An isoleucine, set beside a proline in a loop flanked by arginine-bearing strands, marked this site on peptidase A2A from an Anaerolineae bacterium.

Target sequence: MTERYPLVGLSLGMVLTEGRFFGPITVRDSVLLLDTGSSLTTIQTQLAIELGLDPHSATEYRAIRTFDGLVRLPVVRVPRVRVLGQQIENLAVACADFSPRLGLDGVLGLNFLQHFDLRINFREKFIELQ

Starting nanobody: DVQLVESGGGSVQAGGSLRLSCAASGRTSSIDNNAWFRQAPGKEREFVVAIIRKEEFISYADSVKGRFTISVDNAKDTVYLQMNSLKPEDTAVYYCAAIEDNRPRRKVKIYWGLGTQVTVSS

Predicted structure:
């Protein structure tokens, strides 16, 4: 049975969702922009540090396409990420410093979403992954 | 405050096993998560394994996965690290850690033990 989640953030022009990130030493709940236009899930560098990951010593980097061109970001492997009732283990997650004005902890990208059937119903205002 | 004392370190030949213990005392009810870290000579301290108790979630460093197992005995306030199939690369001082995690305030406090030496010879 697939759980339906309310659509959040439409008044801001965004589809927002809560993600749970399981790090080596702790767990954090976070606010993510759902973005099918992003290839890689990206989070605040500080969030990765709080989880017990070390983006400053990362050996893996990815070029991420943005409106301003390609940006080379450190990548960490998050032990588990749970979003909308689904989870992925050992998820590659880029780390970036988002403006604090945005109030976002990160962006949920295709490396998470592509594994599921994503349904967004704007009329009935729900989202689900199955 | 929480005090942590490790024990069970020693010398063993490659392929052998050791079991480390970490006894906690003090305000042990405030501990949310437990972890083991290690530090080899000339290297920075590195993550080995942790358990997030409420989530019943365990994460292992890739270098130890399948060989090491963490467990918790709540009645004894003791955390264990079972280390099997030991390699010379596992030689390090092993530190246990207890984590208080205030999730609403996103604030973590880590208590560290004094460490116990593990030496694995060829």
């Amino acid at each position: 049975m697939t759980e339906r989640y309310p659509l959040v953030g439409l008044s801001l022009g965004m589809v927002l969702t809560e993600g749970r990130f399981f790090g080596p030493i702790t767990v954090r709940d976070s606010v993510l922009l759902l973005d099918t236009g992003s290839s890689l899930t990206t989070i605040q560098t500080q969030l990765a540090i709080e989880l017990g990951l070390d983006p400053h010593s990362a050996t893996e980097y990815r070029a991420i396409r943005t409106f301003d061109g390609l940006v080379r970001l450190p990548v960490v492997r998050v032990p588990r990420v749970r979003v909308l009732g689904q989870q992925i283990e050992n998820l590659a997650v880029a780390c970036a410093d988002f403006s604090p004005r945005l109030g976002l902890d990160g962006v949920l990208g295709l490396n998470f979403l592509q594994h599921f059937d994503l349904r967004i119903n704007f009329r009935e205002k729900f989202i689900e992954l199955q | 405050d929480v005090q942590l004392v490790e024990s069970g370190g020693g010398s063993v030949q490659a392929g052998g096993s050791l079991r480390l213990s970490c006894a906690a005392s003090g305000r042990t009810s405030s501990i949310d998560n437990n972890a083991w870290f290690r530090q080899a000579p000339g290297k920075e301290r590195e993550f080995v394994v942790a358990i997030i108790r409420k989530e019943e979630f365990i994460s292992y460093a890739d270098s130890v996965k399948g060989r090491f197992t963490i467990s918790v005995d709540n009645a004894k306030d003791t955390v264990y690290l079972q280390m099997n199939s030991l390699k010379p690369e596992d030689t390090a001082v092993y530190y246990c850690a207890a984590i208080e995690d205030n999730r609403p305030r996103r604030k973590v406090k880590i208590y560290w033990g004094l460490g116990t030496q593990v030496t694995v010879s060829s």

All structures and binding outcomes here were computed, and none was measured. Numbering runs sequentially along each chain, not by an antibody scheme.

That isoleucine was the target's I25. At the start, binder residues F37 and I99 rested against it, and N33 hydrogen-bonded to its backbone. The binder's CDR2 loop lay over target F22, P79 and R80, while CDR3 reached T26, R28 and E50. Each step applied one or two swaps to the current lead, the best binder up to that point.

In the R103Q variant, predicted recognition of the target was essentially intact. The CDR3 arginine had sat near the like charge of target R20, whereas glutamine hydrogen-bonded to the backbone of target V27. Binder D101 lost its hydrogen bond to target T26, which may have cancelled the benefit. The swap was not kept.

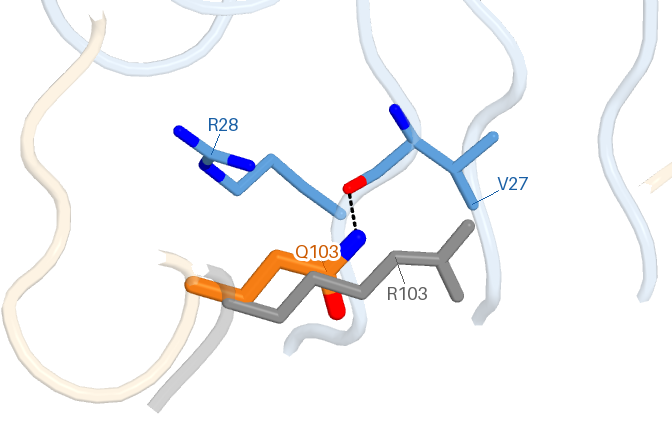
R103Q, with the old side chain in gray, the new one in orange, and target V27 and R28 in blue. Only one of the repeated predictions is pictured each time, with dashes for its possible hydrogen bonds; only those that persist from model to model count as bonds in the text.

Here is what F57Y with R106T did to this binder: it sharply lowered predicted affinity. F57 had lain against target F22, P79 and R80, and R106 had formed salt bridges with target E50 and D105. The variant could not be placed reliably on the target, so neither the added hydroxyl nor the lost charge could be singled out.

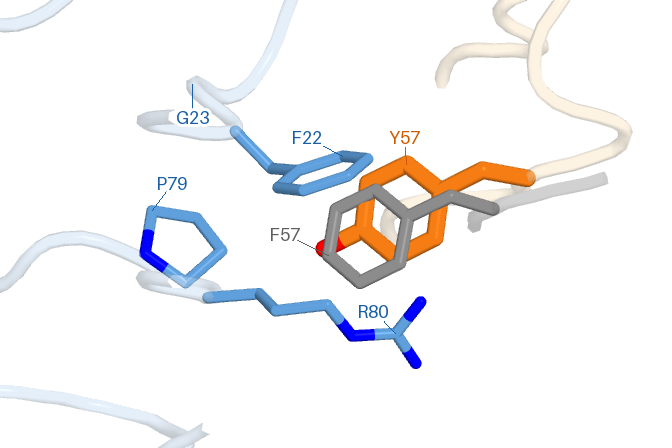
F57Y beside target F22, G23, P79 and R80.

Our model estimated that V108I boosted binding. Like valine, the larger isoleucine in CDR3 only grazed target I25, T26 and R28. Elsewhere, binder A50 settled against target I25 and binder S59 eased away from target P79. The contacts did not clearly explain the gain, but this became the current lead.

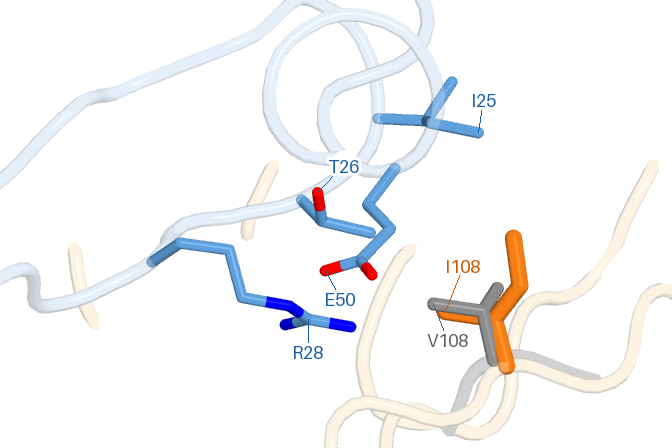
V108I near target I25, T26, R28 and E50.

Incorporating F57D was predicted to reduce affinity greatly. Aspartate kept contact with target F22 and formed a salt bridge with R80, but gave up the ring's packing against P79 and R80. In this setting, the charge pair apparently could not repay that loss.

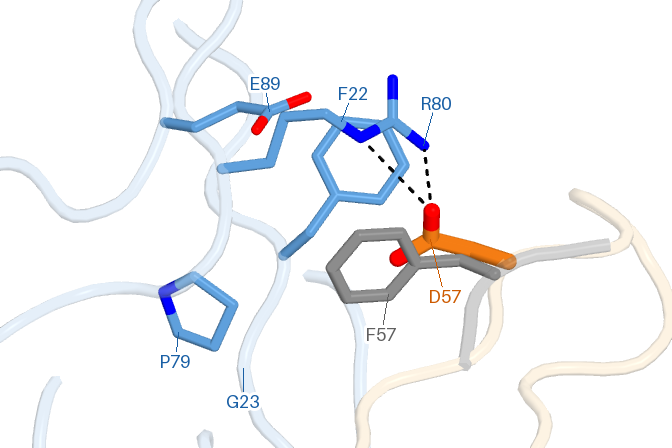
F57D among target F22, P79, R80 and E89.

In the variant with F57L and S59Y, modelled recognition was poorer. Leucine held only target F22, while tyrosine leaned on target P24 and P79, which serine had merely brushed. Binder E55 also lost its salt bridge to target R20. Either CDR2 swap could have been responsible, and both were dropped.

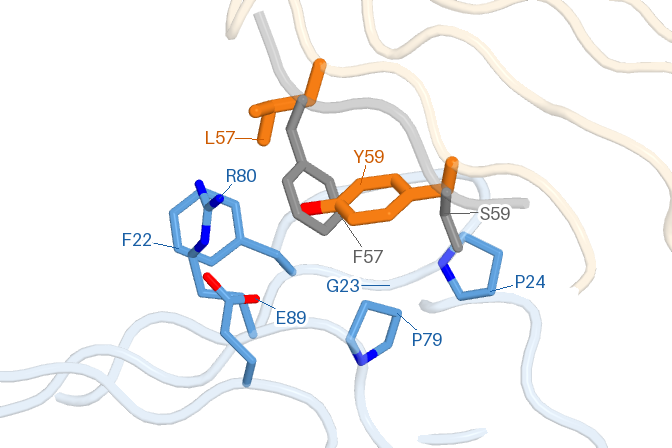
F57L and S59Y with target F22, P24, P79 and R80.

Pairing I52F with F57D had this effect: it raised predicted affinity. Phenylalanine kept the isoleucine's contacts with target I25, T26 and V27 and also reached F22, while D57 now bridged to both R80 and R82 of the target. Since F57D alone had done badly on the same lead, I52F made the difference, perhaps by restoring an aromatic partner for target F22. I52F was not tried by itself, and both swaps entered the current lead.

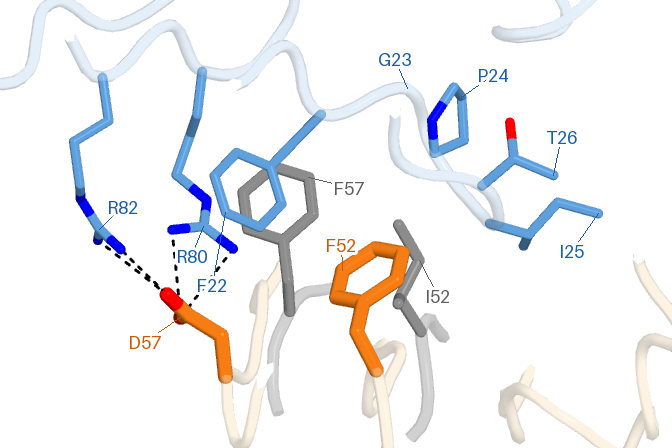
I52F and F57D facing target F22, I25, T26, R80 and R82.

Our model estimated that I58Y diminished binding. This CDR2 position went from scarcely meeting target R80 to making a backbone hydrogen bond with it. Such a bond needs no tyrosine ring, and the contacts left the decline unexplained.

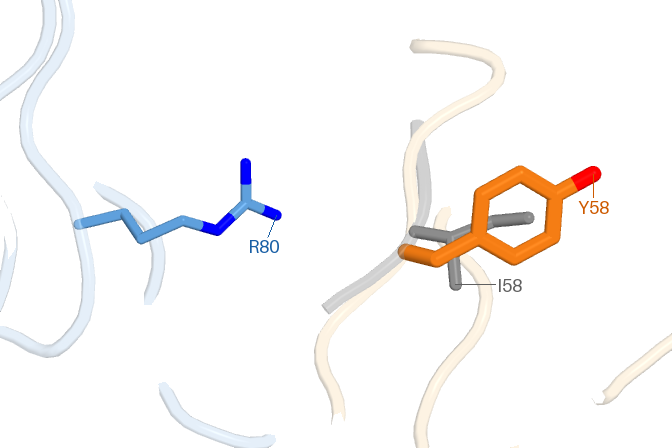
I58Y next to target R80.

Introducing R103F was expected to cut affinity severely. In the current lead, R103 lay against target R28 despite their shared charge, whereas phenylalanine found no lasting partner. Relieving the repulsion seemed a poor trade for losing that contact and putting a nonpolar ring in a polar spot.

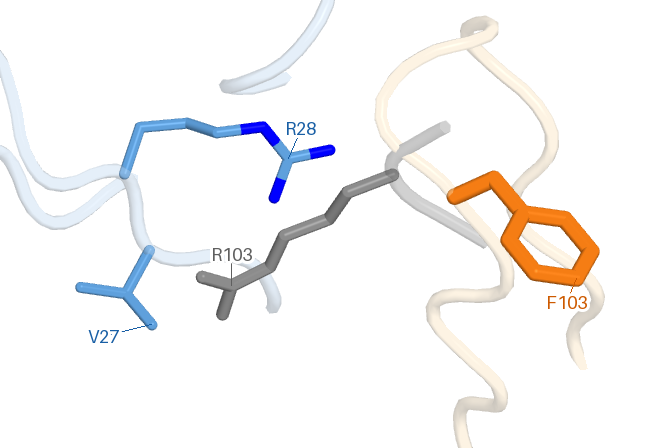
R103F near target V27 and R28.

In the R103E variant, computed recognition was weaker. Glutamate stayed against target R28 and turned the repulsion into a salt bridge, which would ordinarily look favorable. Binder R106 lost contact with target Q46, hinting at a cost elsewhere in CDR3, though the cause remained uncertain.

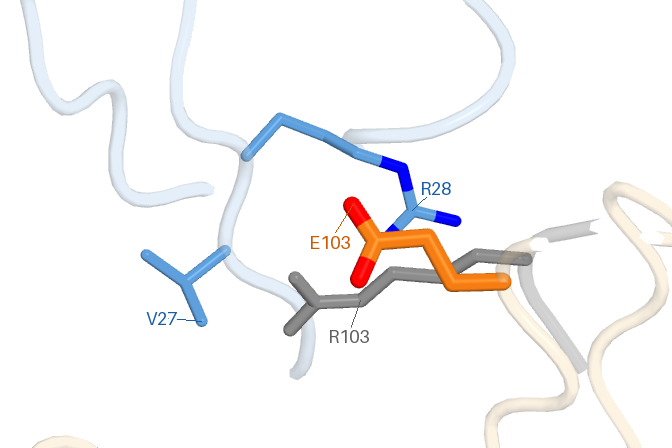
R103E alongside target V27 and R28.

Here is what R103H did: it lowered modelled affinity. Histidine kept the packing against target R28 and added a hydrogen bond to it, but binder R106 again left target Q46. As with glutamate, a seemingly better local partner did not improve the whole interface.

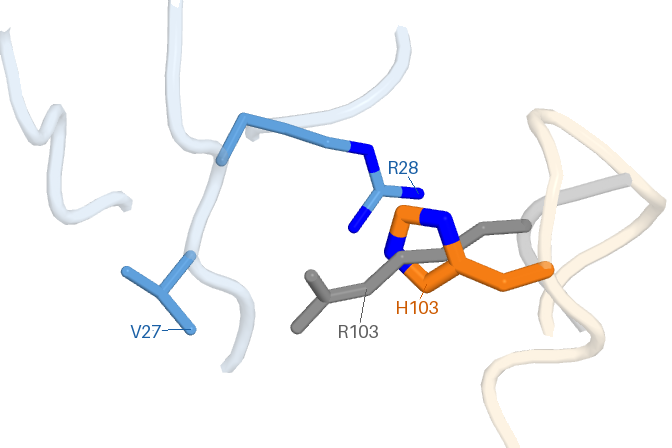
R103H with target V27 and R28.

By our model's estimate, D101N greatly diminished binding. The CDR3 aspartate had formed a salt bridge with target R28, and the asparagine variant yielded no dependable bound arrangement. Because the two side chains are close in size and shape, the missing negative charge was the likely cause.

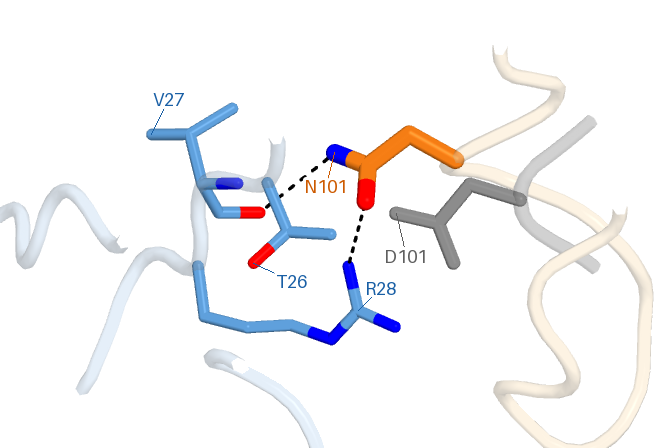
D101N beside target T26, V27 and R28.

Incorporating I108K was predicted to reduce affinity steeply. In the current lead, I108 nestled against target T26 and E50, and lysine only skimmed them. No salt bridge formed with that glutamate, suggesting that the position called for nonpolar packing more than for an opposite charge.

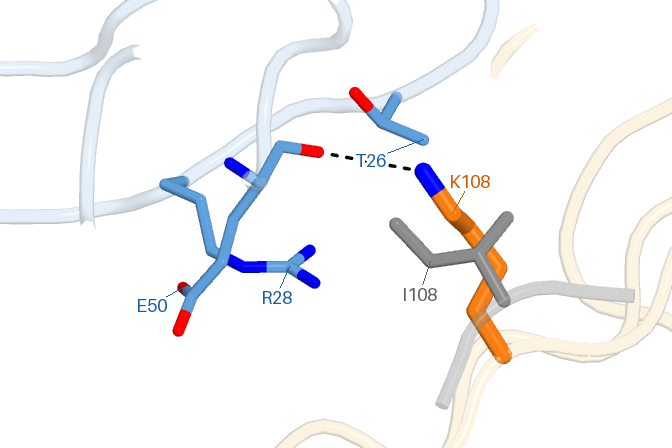
I108K near target T26, R28 and E50.

With R103S, predicted recognition was poorer. Serine made no consistent contact where arginine had met target R28, and binder I108 slipped off target E50. Taken with the tolerated glutamine on the starting design, the steps at 103 suggested a preference for a long, flexible, polar side chain without negative charge. Arginine stayed.

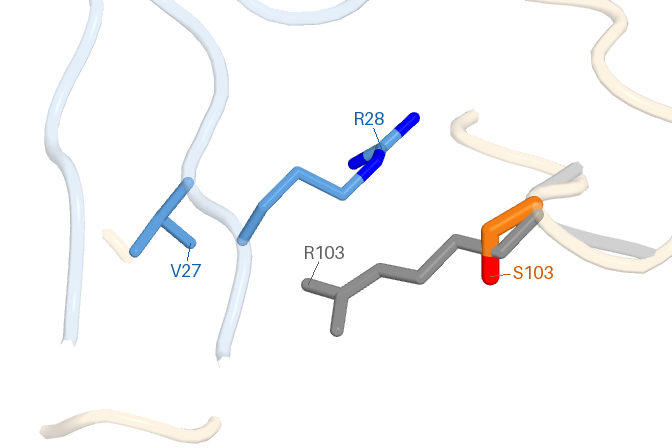
R103S next to target V27 and R28.

As for I110V, it raised computed affinity. The shorter CDR3 side chain largely withdrew from target I25, while binder F37, F47 and D101 gained packing against target P24, P79 and T26, respectively. Some contacts lapsed, including binder F52 on target I25 and binder R103's packing on target R28. Trimming a methyl group may have let the framework settle closer, and the variant became the current lead.

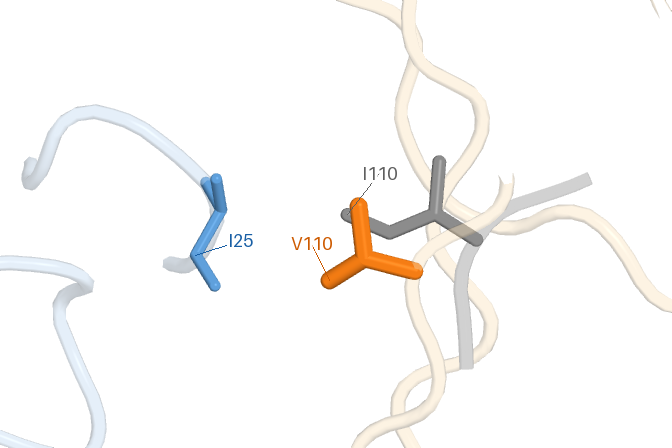
I110V beside target I25.

Our model estimated that I99V weakened binding drastically. Isoleucine had pressed on target I25, but valine met T26 instead, and the newly gained packing by binder F47 and D101 disappeared. The same trim that had helped at 110 seemed here to remove a support that positioned CDR3 and the framework.

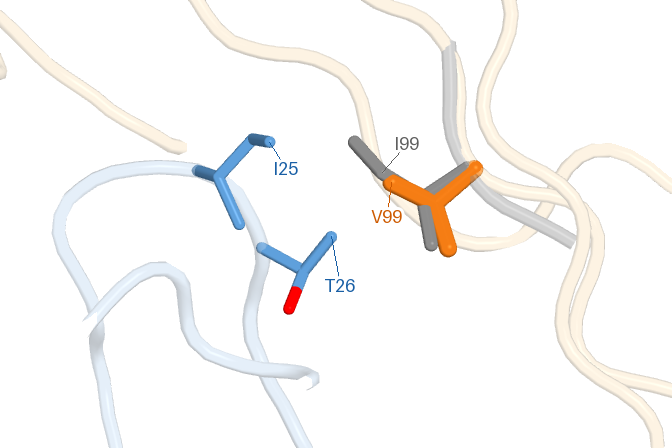
I99V near target I25 and T26, with the old binder superimposed on the new pose.

Adding S59V was predicted to boost affinity. Serine's hydrogen bond to target R80 gave way to valine's packing against F22, P79 and R80, and binder D62 gained a hydrogen bond to target N90. A compact nonpolar side chain plausibly suited the patch formed by the two rings and the arginine's hydrocarbon stem. The swap joined the current lead.

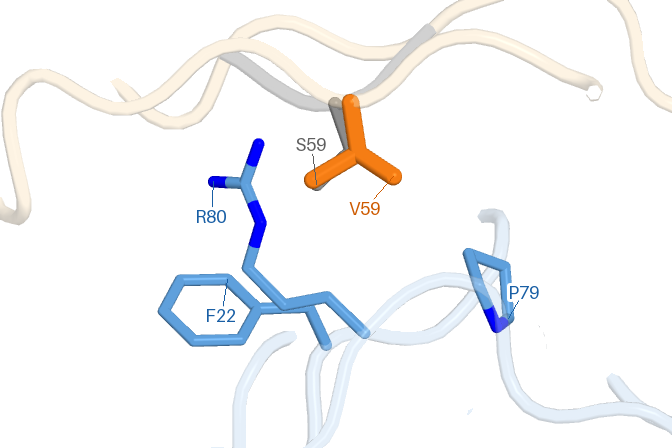
S59V among target F22, P79 and R80.

In the variant carrying A50G and V59G, modelled recognition was far poorer. G50 lost alanine's light touch on target G23 and P24, and G59 kept only a glancing contact with target R80. Lost packing and a floppier CDR2 were both plausible causes, though this step did not separate the swaps. Neither was kept.

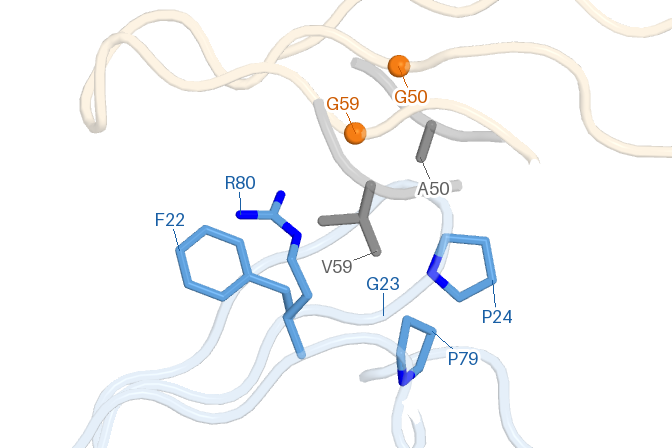
A50G and V59G with target F22, G23, P24, P79 and R80.

The best design overall carried I52F, F57D, S59V, V108I and I110V. It was predicted to bind far better than the starting nanobody, with a confidently modelled interface.

Final sequence: DVQLVESGGGSVQAGGSLRLSCAASGRTSSIDNNAWFRQAPGKEREFVVAIFRKEEDIVYADSVKGRFTISVDNAKDTVYLQMNSLKPEDTAVYYCAAIEDNRPRRKIKVYWGLGTQVTVSS

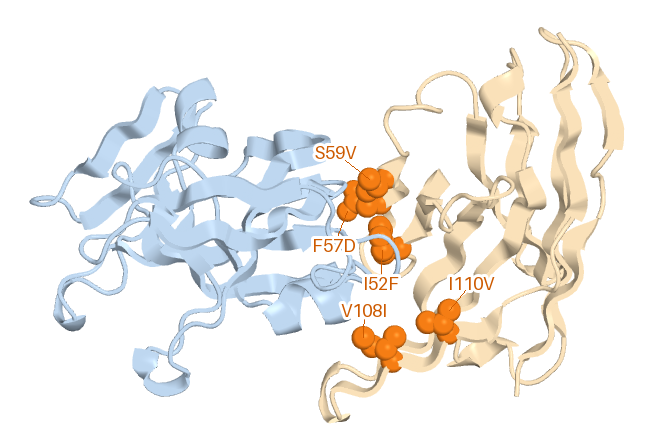
The final complex, with the target in pale blue, the binder in pale orange and the changed side chains as orange spheres.

The predictions favored a binder that wrapped the target's P24 to T26 loop in nonpolar side chains: framework F37 and F47, isoleucines at 99 and 108, and a smaller valine at 110, with N33 bonding to the loop's backbone. Around target F22, they favored an aromatic residue at binder position 52 and valine at 59. Charge pairs completed the interface, joining binder D57 to target R80 and R82, binder D101 to target R28, and binder R106 and K65 to target E50 and E89, respectively.

They disfavored aspartate at binder position 57 without the ring at 52, shortening 99, neutralizing 101, lysine at 108, tyrosine at 58, and glycines at 50 and 59 together. At 103 they gave no reason to replace arginine, even with a like charge nearby.